Engineer: The target is a type II toxin-antitoxin system RelE/ParE family toxin.

Target sequence: MFEVHLSTKAKKELEQLDENLRNRIVKILGVLQLDPVPVRFYDVKKMVGVENTYRIRIGKIRIIYTVIWKDKVVIVSKIGFRERVY

Starting minibinder: ETVRVRVYIVIEKAKVDGKELTITFSFLVEIKNGKKKLTSEDDYVIFYIVAEFRDENGKKIPDKDLTKAQKKANKKAQKKATKKAKKKILSDN

Folding the sequences together gives this model.
């Protein structure tokens, strides 16, 4: 089972989400404990130029996380909106 | 800095007006930093609880569609599920 960590920023972002989005994110965090790349259930993409880093998209919200495979650790660095829109 | 979190799942079943209601609780738990072995309630915080409701056919019931009796059953079930979750947390060493 993977150990999940939230950055201080990501925890704050999660707490600030509306209830519906927060409920969906909590479910995803539970899935990441079992499968850090849950492509069957979620829109998961590997980020380019960053080692072992993935994005899950939920509507307008992104979950950005890095998988440390050797230690079975997931570090969630961001839970929030796309920062740039052009 | 990071915060170590875990999700614990507890499933409760209740009979409401002769029909089975299944409630799946997901407990989002923060494990206090530096704790390898959890020995007391001071070692963690349950900071969010999600409930998902299903009728006896397994069909999801949206929160807005819950009857008063189902809401009452959920309140009772959440107390029971919270006790079970605390036991799971303390055994997860």
């Amino acid at each position: 089972m993977f150990e999940v960590h939230l950055s201080t920023k990501a925890k704050k972002e999660l707490e600030q989400l509306d209830e519906n989005l927060r409920n969906r994110i909590v479910k995803i965090l539970g899935v990441l404990q079992l499968d850090p790349v849950p492509v069957r259930f979620y829109d998961v993409k590997k980020m380019v130029g960053v080692e072992n880093t993935y994005r899950i998209r939920i509507g307008k919200i992104r979950i950005i996380y890095t998988v440390i495979w050797k230690d079975k650790v997931v570090i969630v660095s961001k839970i929030g909106f796309r920062e740039r829109v052009y | 800095e990071t915060v170590r979190v875990r999700v614990y799942i507890v499933i409760e079943k209740a009979k409401v007006d002769g029909k089975e209601l299944t409630i799946t609780f997901s407990f989002l738990v923060e494990i206090k930093n530096g704790k390898k072995k959890l020995t007391s309630e001071d070692d963690y915080v349950i900071f969010y609880i999600v409930a998902e409701f299903r009728d006896e056919n397994g069909k999801k019931i949206p929160d807005k569609d819950l009857t008063k009796a189902q809401k009452k059953a959920n309140k009772k079930a959440q107390k029971k599920a919270t006790k079970k979750a605390k036991k799971k947390i303390l055994s997860d060493n």

Analyst: Nothing here is measured; every structure and every effect is a prediction.

Engineer: Does binding get worse or better with the binder's Val5→Leu change?

Analyst: Much worse, by prediction. This first-strand residue keeps its backbone hydrogen bond with target Val4 and its contact with target Leu6, but stops packing against Val4. Compact, beta-branched valine probably fits these paired strands better.

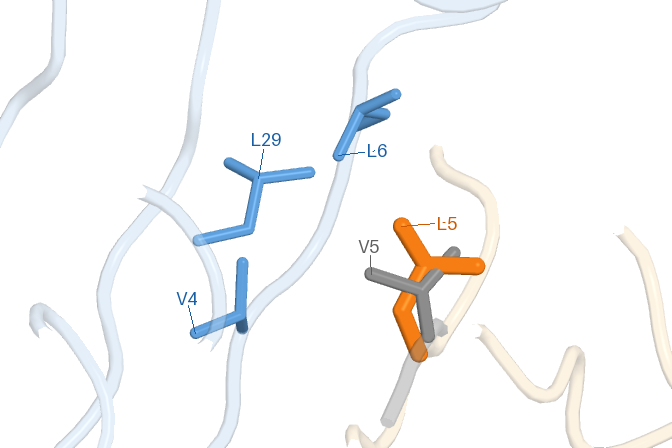
Val5→Leu, with the old side chain gray, the new one orange, and target Val4, Leu6 and Leu29 blue. In every panel, a dashed line is a polar contact in that particular model; some don't hold up in repeat predictions, and the text doesn't count them.

Engineer: What consequence does Ser26→Ala have for binding?

Analyst: Essentially none is predicted. Either side chain on the second strand only grazes target Val26. New contacts from binder Leu28 to target Leu29 and binder Tyr48 to target Glu15 bring no evident benefit, so serine stays.

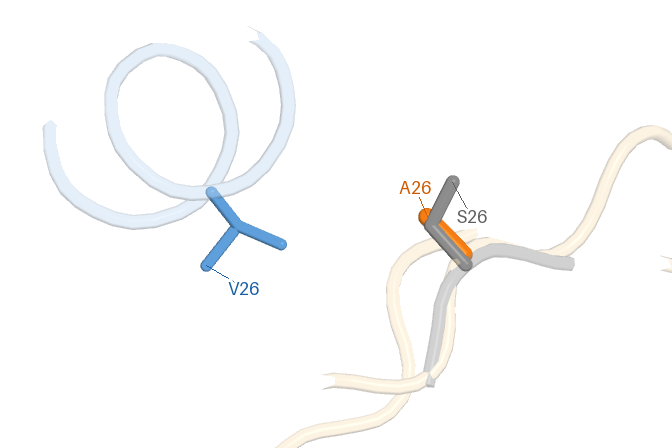
Ser26→Ala beside target Val26.

Engineer: Predict the outcome of Tyr48→His on complex formation.

Analyst: It is predicted to be about the same. On the third strand, histidine preserves tyrosine's hydrogen bond and packing with target Arg22, though it loses target Val26. A smaller polar ring seems sufficient, but the parent sequence keeps tyrosine.

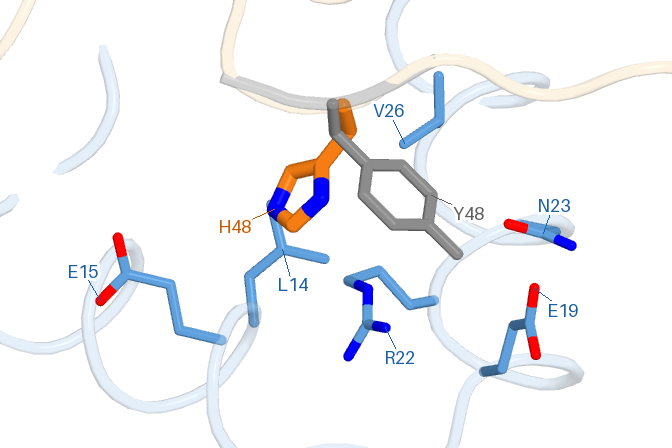
Tyr48→His with nearby target residues, including Arg22, Asn23 and Val26.

Engineer: What's the verdict on Arg4→Tyr?

Analyst: Very unfavourable, with much weaker predicted binding. The first-strand arginine lies against target Glu3 and His5, forming a salt bridge with Glu3. The variant has no reliable placement on the target, plausibly because neutral tyrosine cannot supply that charge pair.

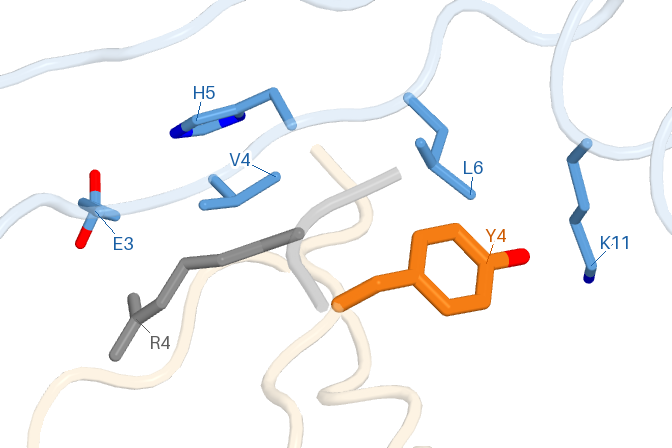
Arg4→Tyr overlaid on the parent pose, with target residues including Glu3 and His5.

Engineer: Does Tyr48→Asp represent an improvement?

Analyst: No, a large predicted regression. Tyrosine's contacts with target Arg22 and Val26 give way to an uncertain binding arrangement. Aspartate could in principle pair with arginine, but its charge apparently cannot replace the reach and surface of a ring.

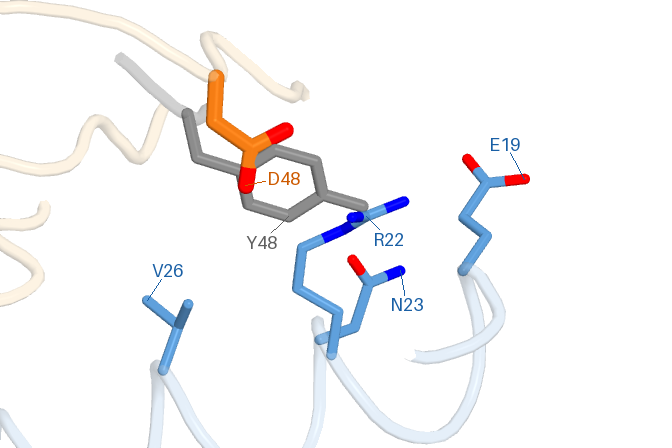
Tyr48→Asp overlaid on the parent pose, near target Glu19, Arg22, Asn23 and Val26.

Engineer: Does Tyr48→Gly disrupt association with the target?

Analyst: Yes, severe disruption is expected. Glycine holds no lasting contact where tyrosine engaged target Arg22 and Val26. Binder Thr2, Val7 and Leu28 gain contacts with target Ser7, Val26 and Leu14, respectively, without compensating. This again suggests that position 48 needs a ring able to hydrogen-bond.

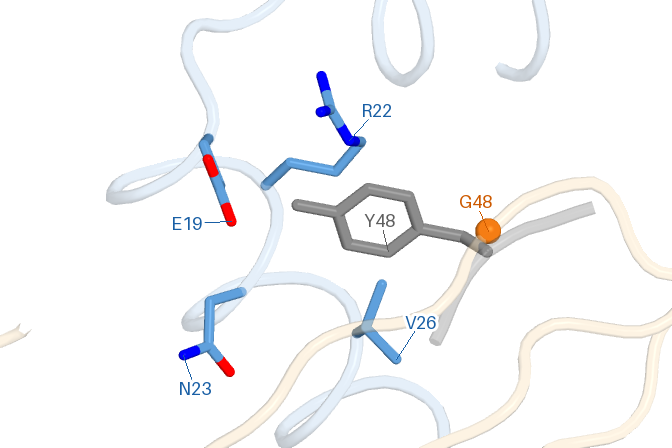
Tyr48→Gly near target Glu19, Arg22, Asn23 and Val26.

Engineer: Is binding worse or better with Val50→Asn?

Analyst: Far worse, the predictions say. This third-strand valine rests against Asn23 and Val26 on a target helix, and the variant finds no convincing bound position. Asparagine is similar in size, so the likely problem is burying its polar amide against target Val26.

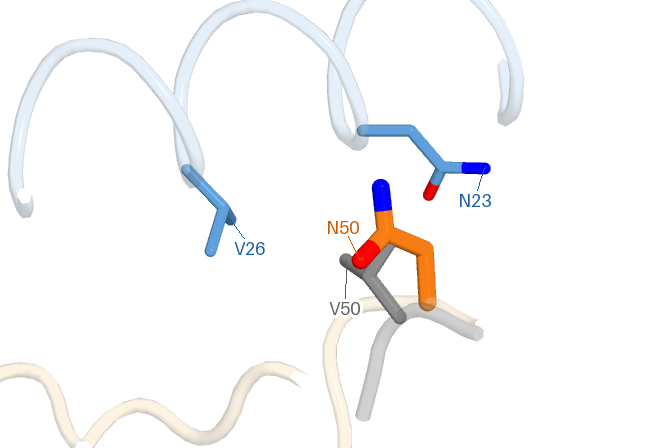
Val50→Asn overlaid on the parent pose, beside target Asn23 and Val26.

Engineer: What does Ser26→Trp do to binding?

Analyst: Predicted binding becomes stronger. Serine only brushed target Val26, whereas tryptophan lies against target Lys27. Its broad ring probably spans a gap that serine and alanine cannot, and suits lysine's long hydrocarbon stem. Trp26 joins the parent sequence.

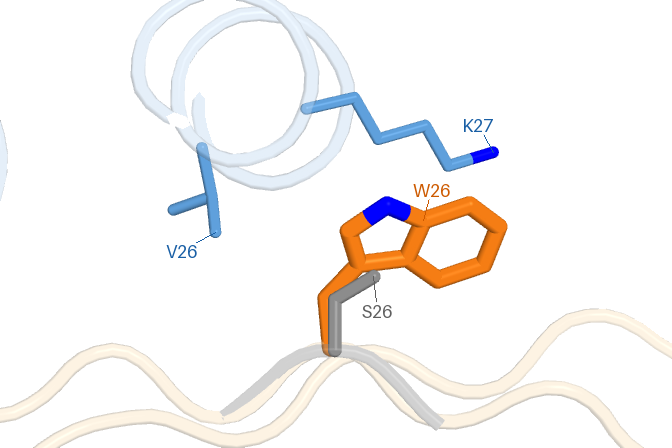
Ser26→Trp beside target Val26 and Lys27.

Engineer: What do you predict for complex formation with Arg6→Glu?

Analyst: It is expected to be largely unaffected. Both residues at this first-strand site scarcely reach target Gln33, which may be why reversing the charge matters little. Binder Val3 also loses contact with target Lys11 at no apparent cost. Arginine stays.

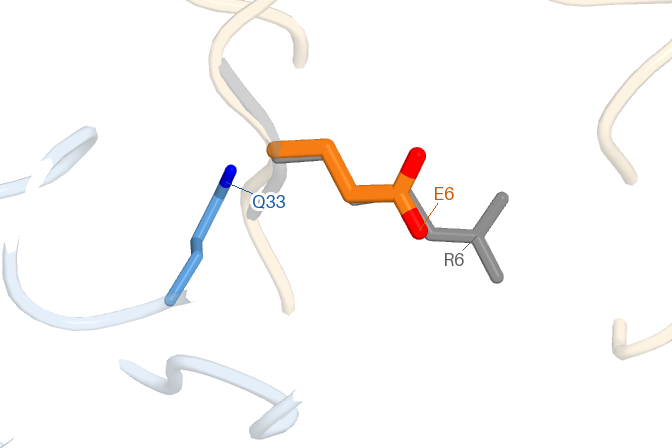
Arg6→Glu beside target Gln33.

Engineer: And the verdict on Glu1→Met?

Analyst: Unfavourable, with far weaker computed binding. At the binder's N-terminus, methionine keeps the backbone-to-backbone hydrogen bond with target Thr8 but loses another hydrogen bond to that residue. Binder Val5 also stops packing against target Val4. The strand pairing may shift, though these small differences hardly explain so large a drop.

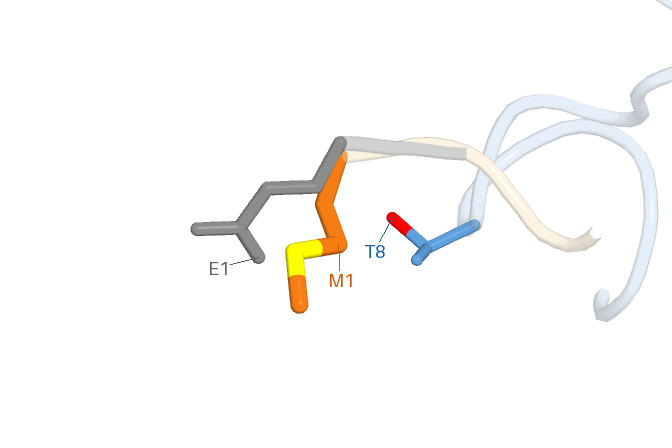
Glu1→Met beside target Thr8.

Engineer: Is the Val50→Arg variant an improvement?

Analyst: No, a major regression in modelled binding. Arginine retains contact with target Asn23 but loses Val26. Binder Glu1 loses its hydrogen bonds to target Thr8, binder Phe47 leaves target Lys11, and binder Glu30 approaches the like-charged target Glu15. New contacts from binder Val7 to target Val26 and binder Ile49 to target Asn23 do not make up for this. As with asparagine, the result suggests that position 50 needs a compact nonpolar residue.

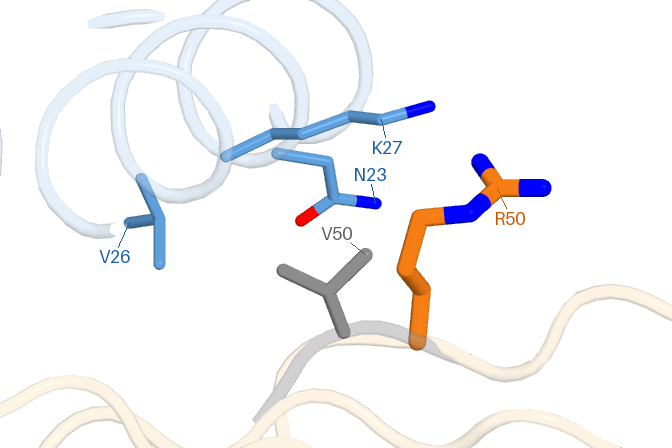
Val50→Arg near target Asn23, Val26 and Lys27.

Engineer: Does Val3→Ala disrupt association?

Analyst: No, association is predicted to be promoted. Alanine keeps the first strand's backbone hydrogen bond with target Leu6 and gives up valine's contact with target Lys11. Binder Glu1 also loses its backbone-to-backbone bond with target Thr8. These losses do not explain the gain. Ala3 joins Trp26 in the parent sequence.

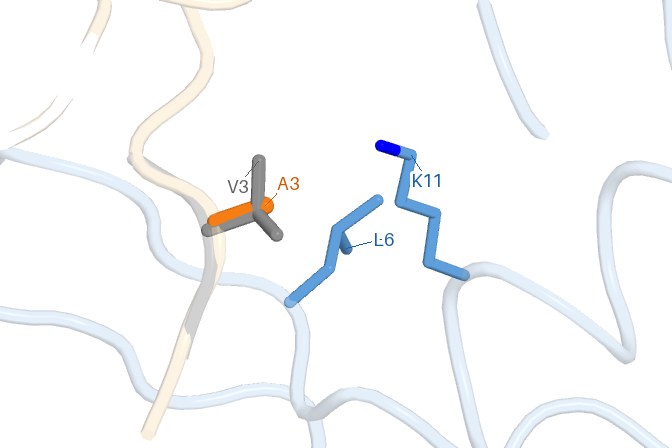
Val3→Ala beside target Leu6 and Lys11.

Engineer: Does binding get better or worse with Val7→His?

Analyst: It is expected to get much worse. The first-strand valine sits against target Leu29 and Gly30. Histidine keeps Gly30 and the backbone hydrogen bond to target Gln33, but trades Leu29 for packing on target Val26 and a hydrogen bond to its backbone. Meanwhile, binder Tyr48 gains contact with target Leu14 and loses its hydrogen bonds to target Arg22 and Asn23. The larger ring may displace the binder's sheet.

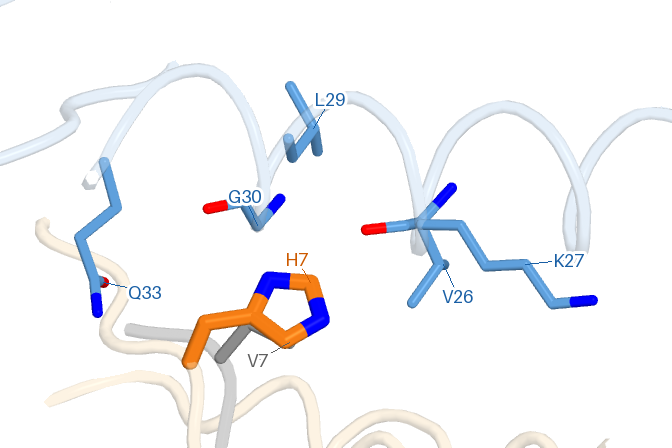
Val7→His with target residues including Val26, Leu29, Gly30 and Gln33.

Engineer: What consequence does Val7→Tyr have?

Analyst: Computed binding becomes far weaker. Valine's fit against target Leu29 and Gly30 is replaced by no dependable arrangement. Together with histidine, this suggests there is too little room for a ring against that part of the helix.

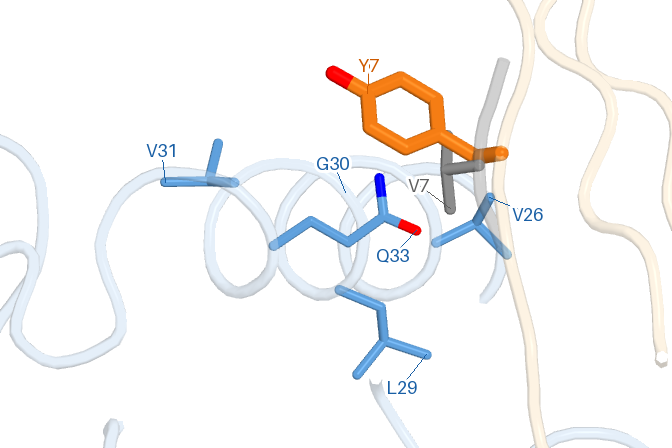
Val7→Tyr overlaid on the parent pose, with target residues including Leu29, Gly30 and Gln33.

Engineer: Predict how Glu52→Leu affects complex formation.

Analyst: Complex formation is predicted to be disfavoured. The third-strand glutamate forms a salt bridge with target Lys27, which leucine hardly reaches. Losing that charge pair is the likely cost, and glutamate stays.

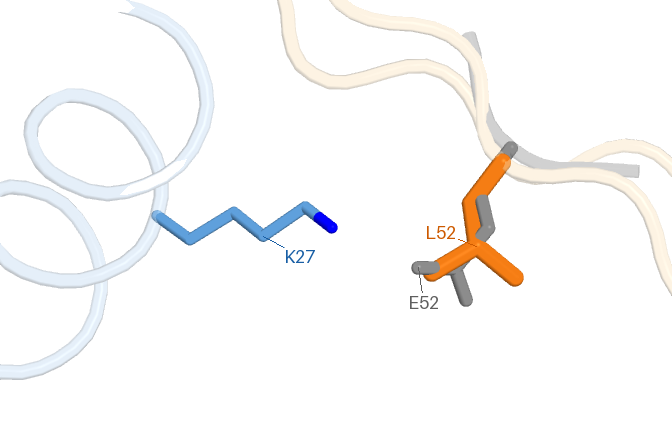
Glu52→Leu beside target Lys27.

Engineer: What's the verdict on Gln78→Glu?

Analyst: Neutral, with predicted binding about the same. This position on the binder's first helix has no persistent target contact with either residue, so the added charge probably has no partner there. Glutamine is retained.

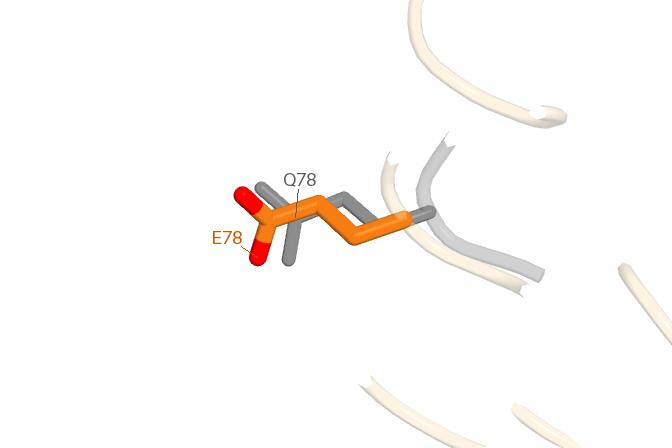
Gln78→Glu, with no target residue close enough to draw.

Engineer: Does Pro62→Ala improve binding?

Analyst: No, modelled binding is neither clearly better nor worse. Removing proline can loosen a loop, but neither residue at this loop position steadily engages the target. The parent sequence is unchanged.

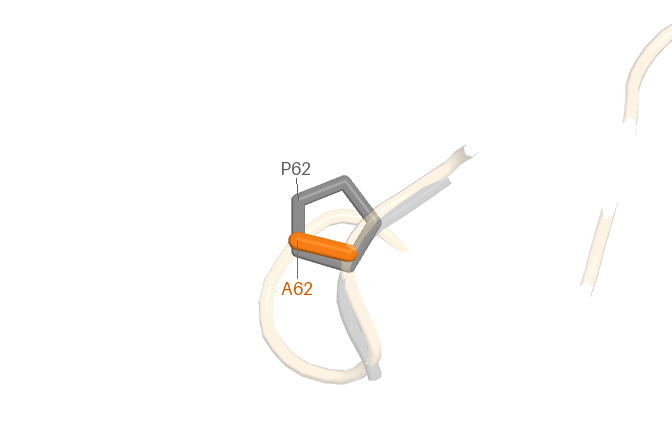
Pro62→Ala, with no target residue near enough to show.

Engineer: Which design is best overall?

Analyst: The one carrying Ser26→Trp and Val3→Ala. It is predicted to bind far better than the starting design, with a confidently modelled interface.

Its sequence: ETARVRVYIVIEKAKVDGKELTITFWFLVEIKNGKKKLTSEDDYVIFYIVAEFRDENGKKIPDKDLTKAQKKANKKAQKKATKKAKKKILSDN

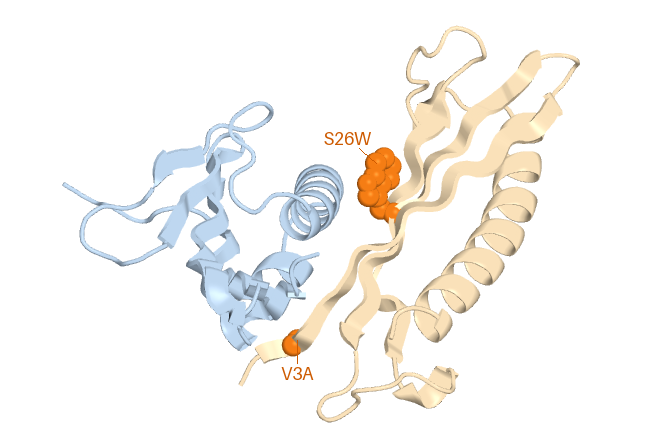
The whole final complex, with the target pale blue, the binder pale orange, and binder Ala3 and Trp26 as orange spheres.

Engineer: What does this target want from a binder?

Analyst: The predictions favour a sheet that pairs with the target's strand and lies across its helical surface. Binder positions 3 and 5 make the backbone bonds to target Leu6 and Val4, with alanine preferred to valine at 3 and valine to leucine at 5. Nearby, binder Glu1 hydrogen-bonds to target Thr8 and fares much better than methionine.

Against the target helix, the predictions favour compact nonpolar residues at binder positions 7 and 50, a hydrogen-bonding ring such as tyrosine or histidine at 48 to meet target Arg22, and a large aromatic at 26 to reach target Lys27. They also favour keeping the salt bridges from binder Arg4 to target Glu3 and binder Glu52 to target Lys27.

They argue against rings at 7, polar or charged residues at 50, a short or absent side chain at 48, and uncharged replacements in those salt bridges. Changes that stay out of the target's reach, as at 62 and 78, are expected to offer little.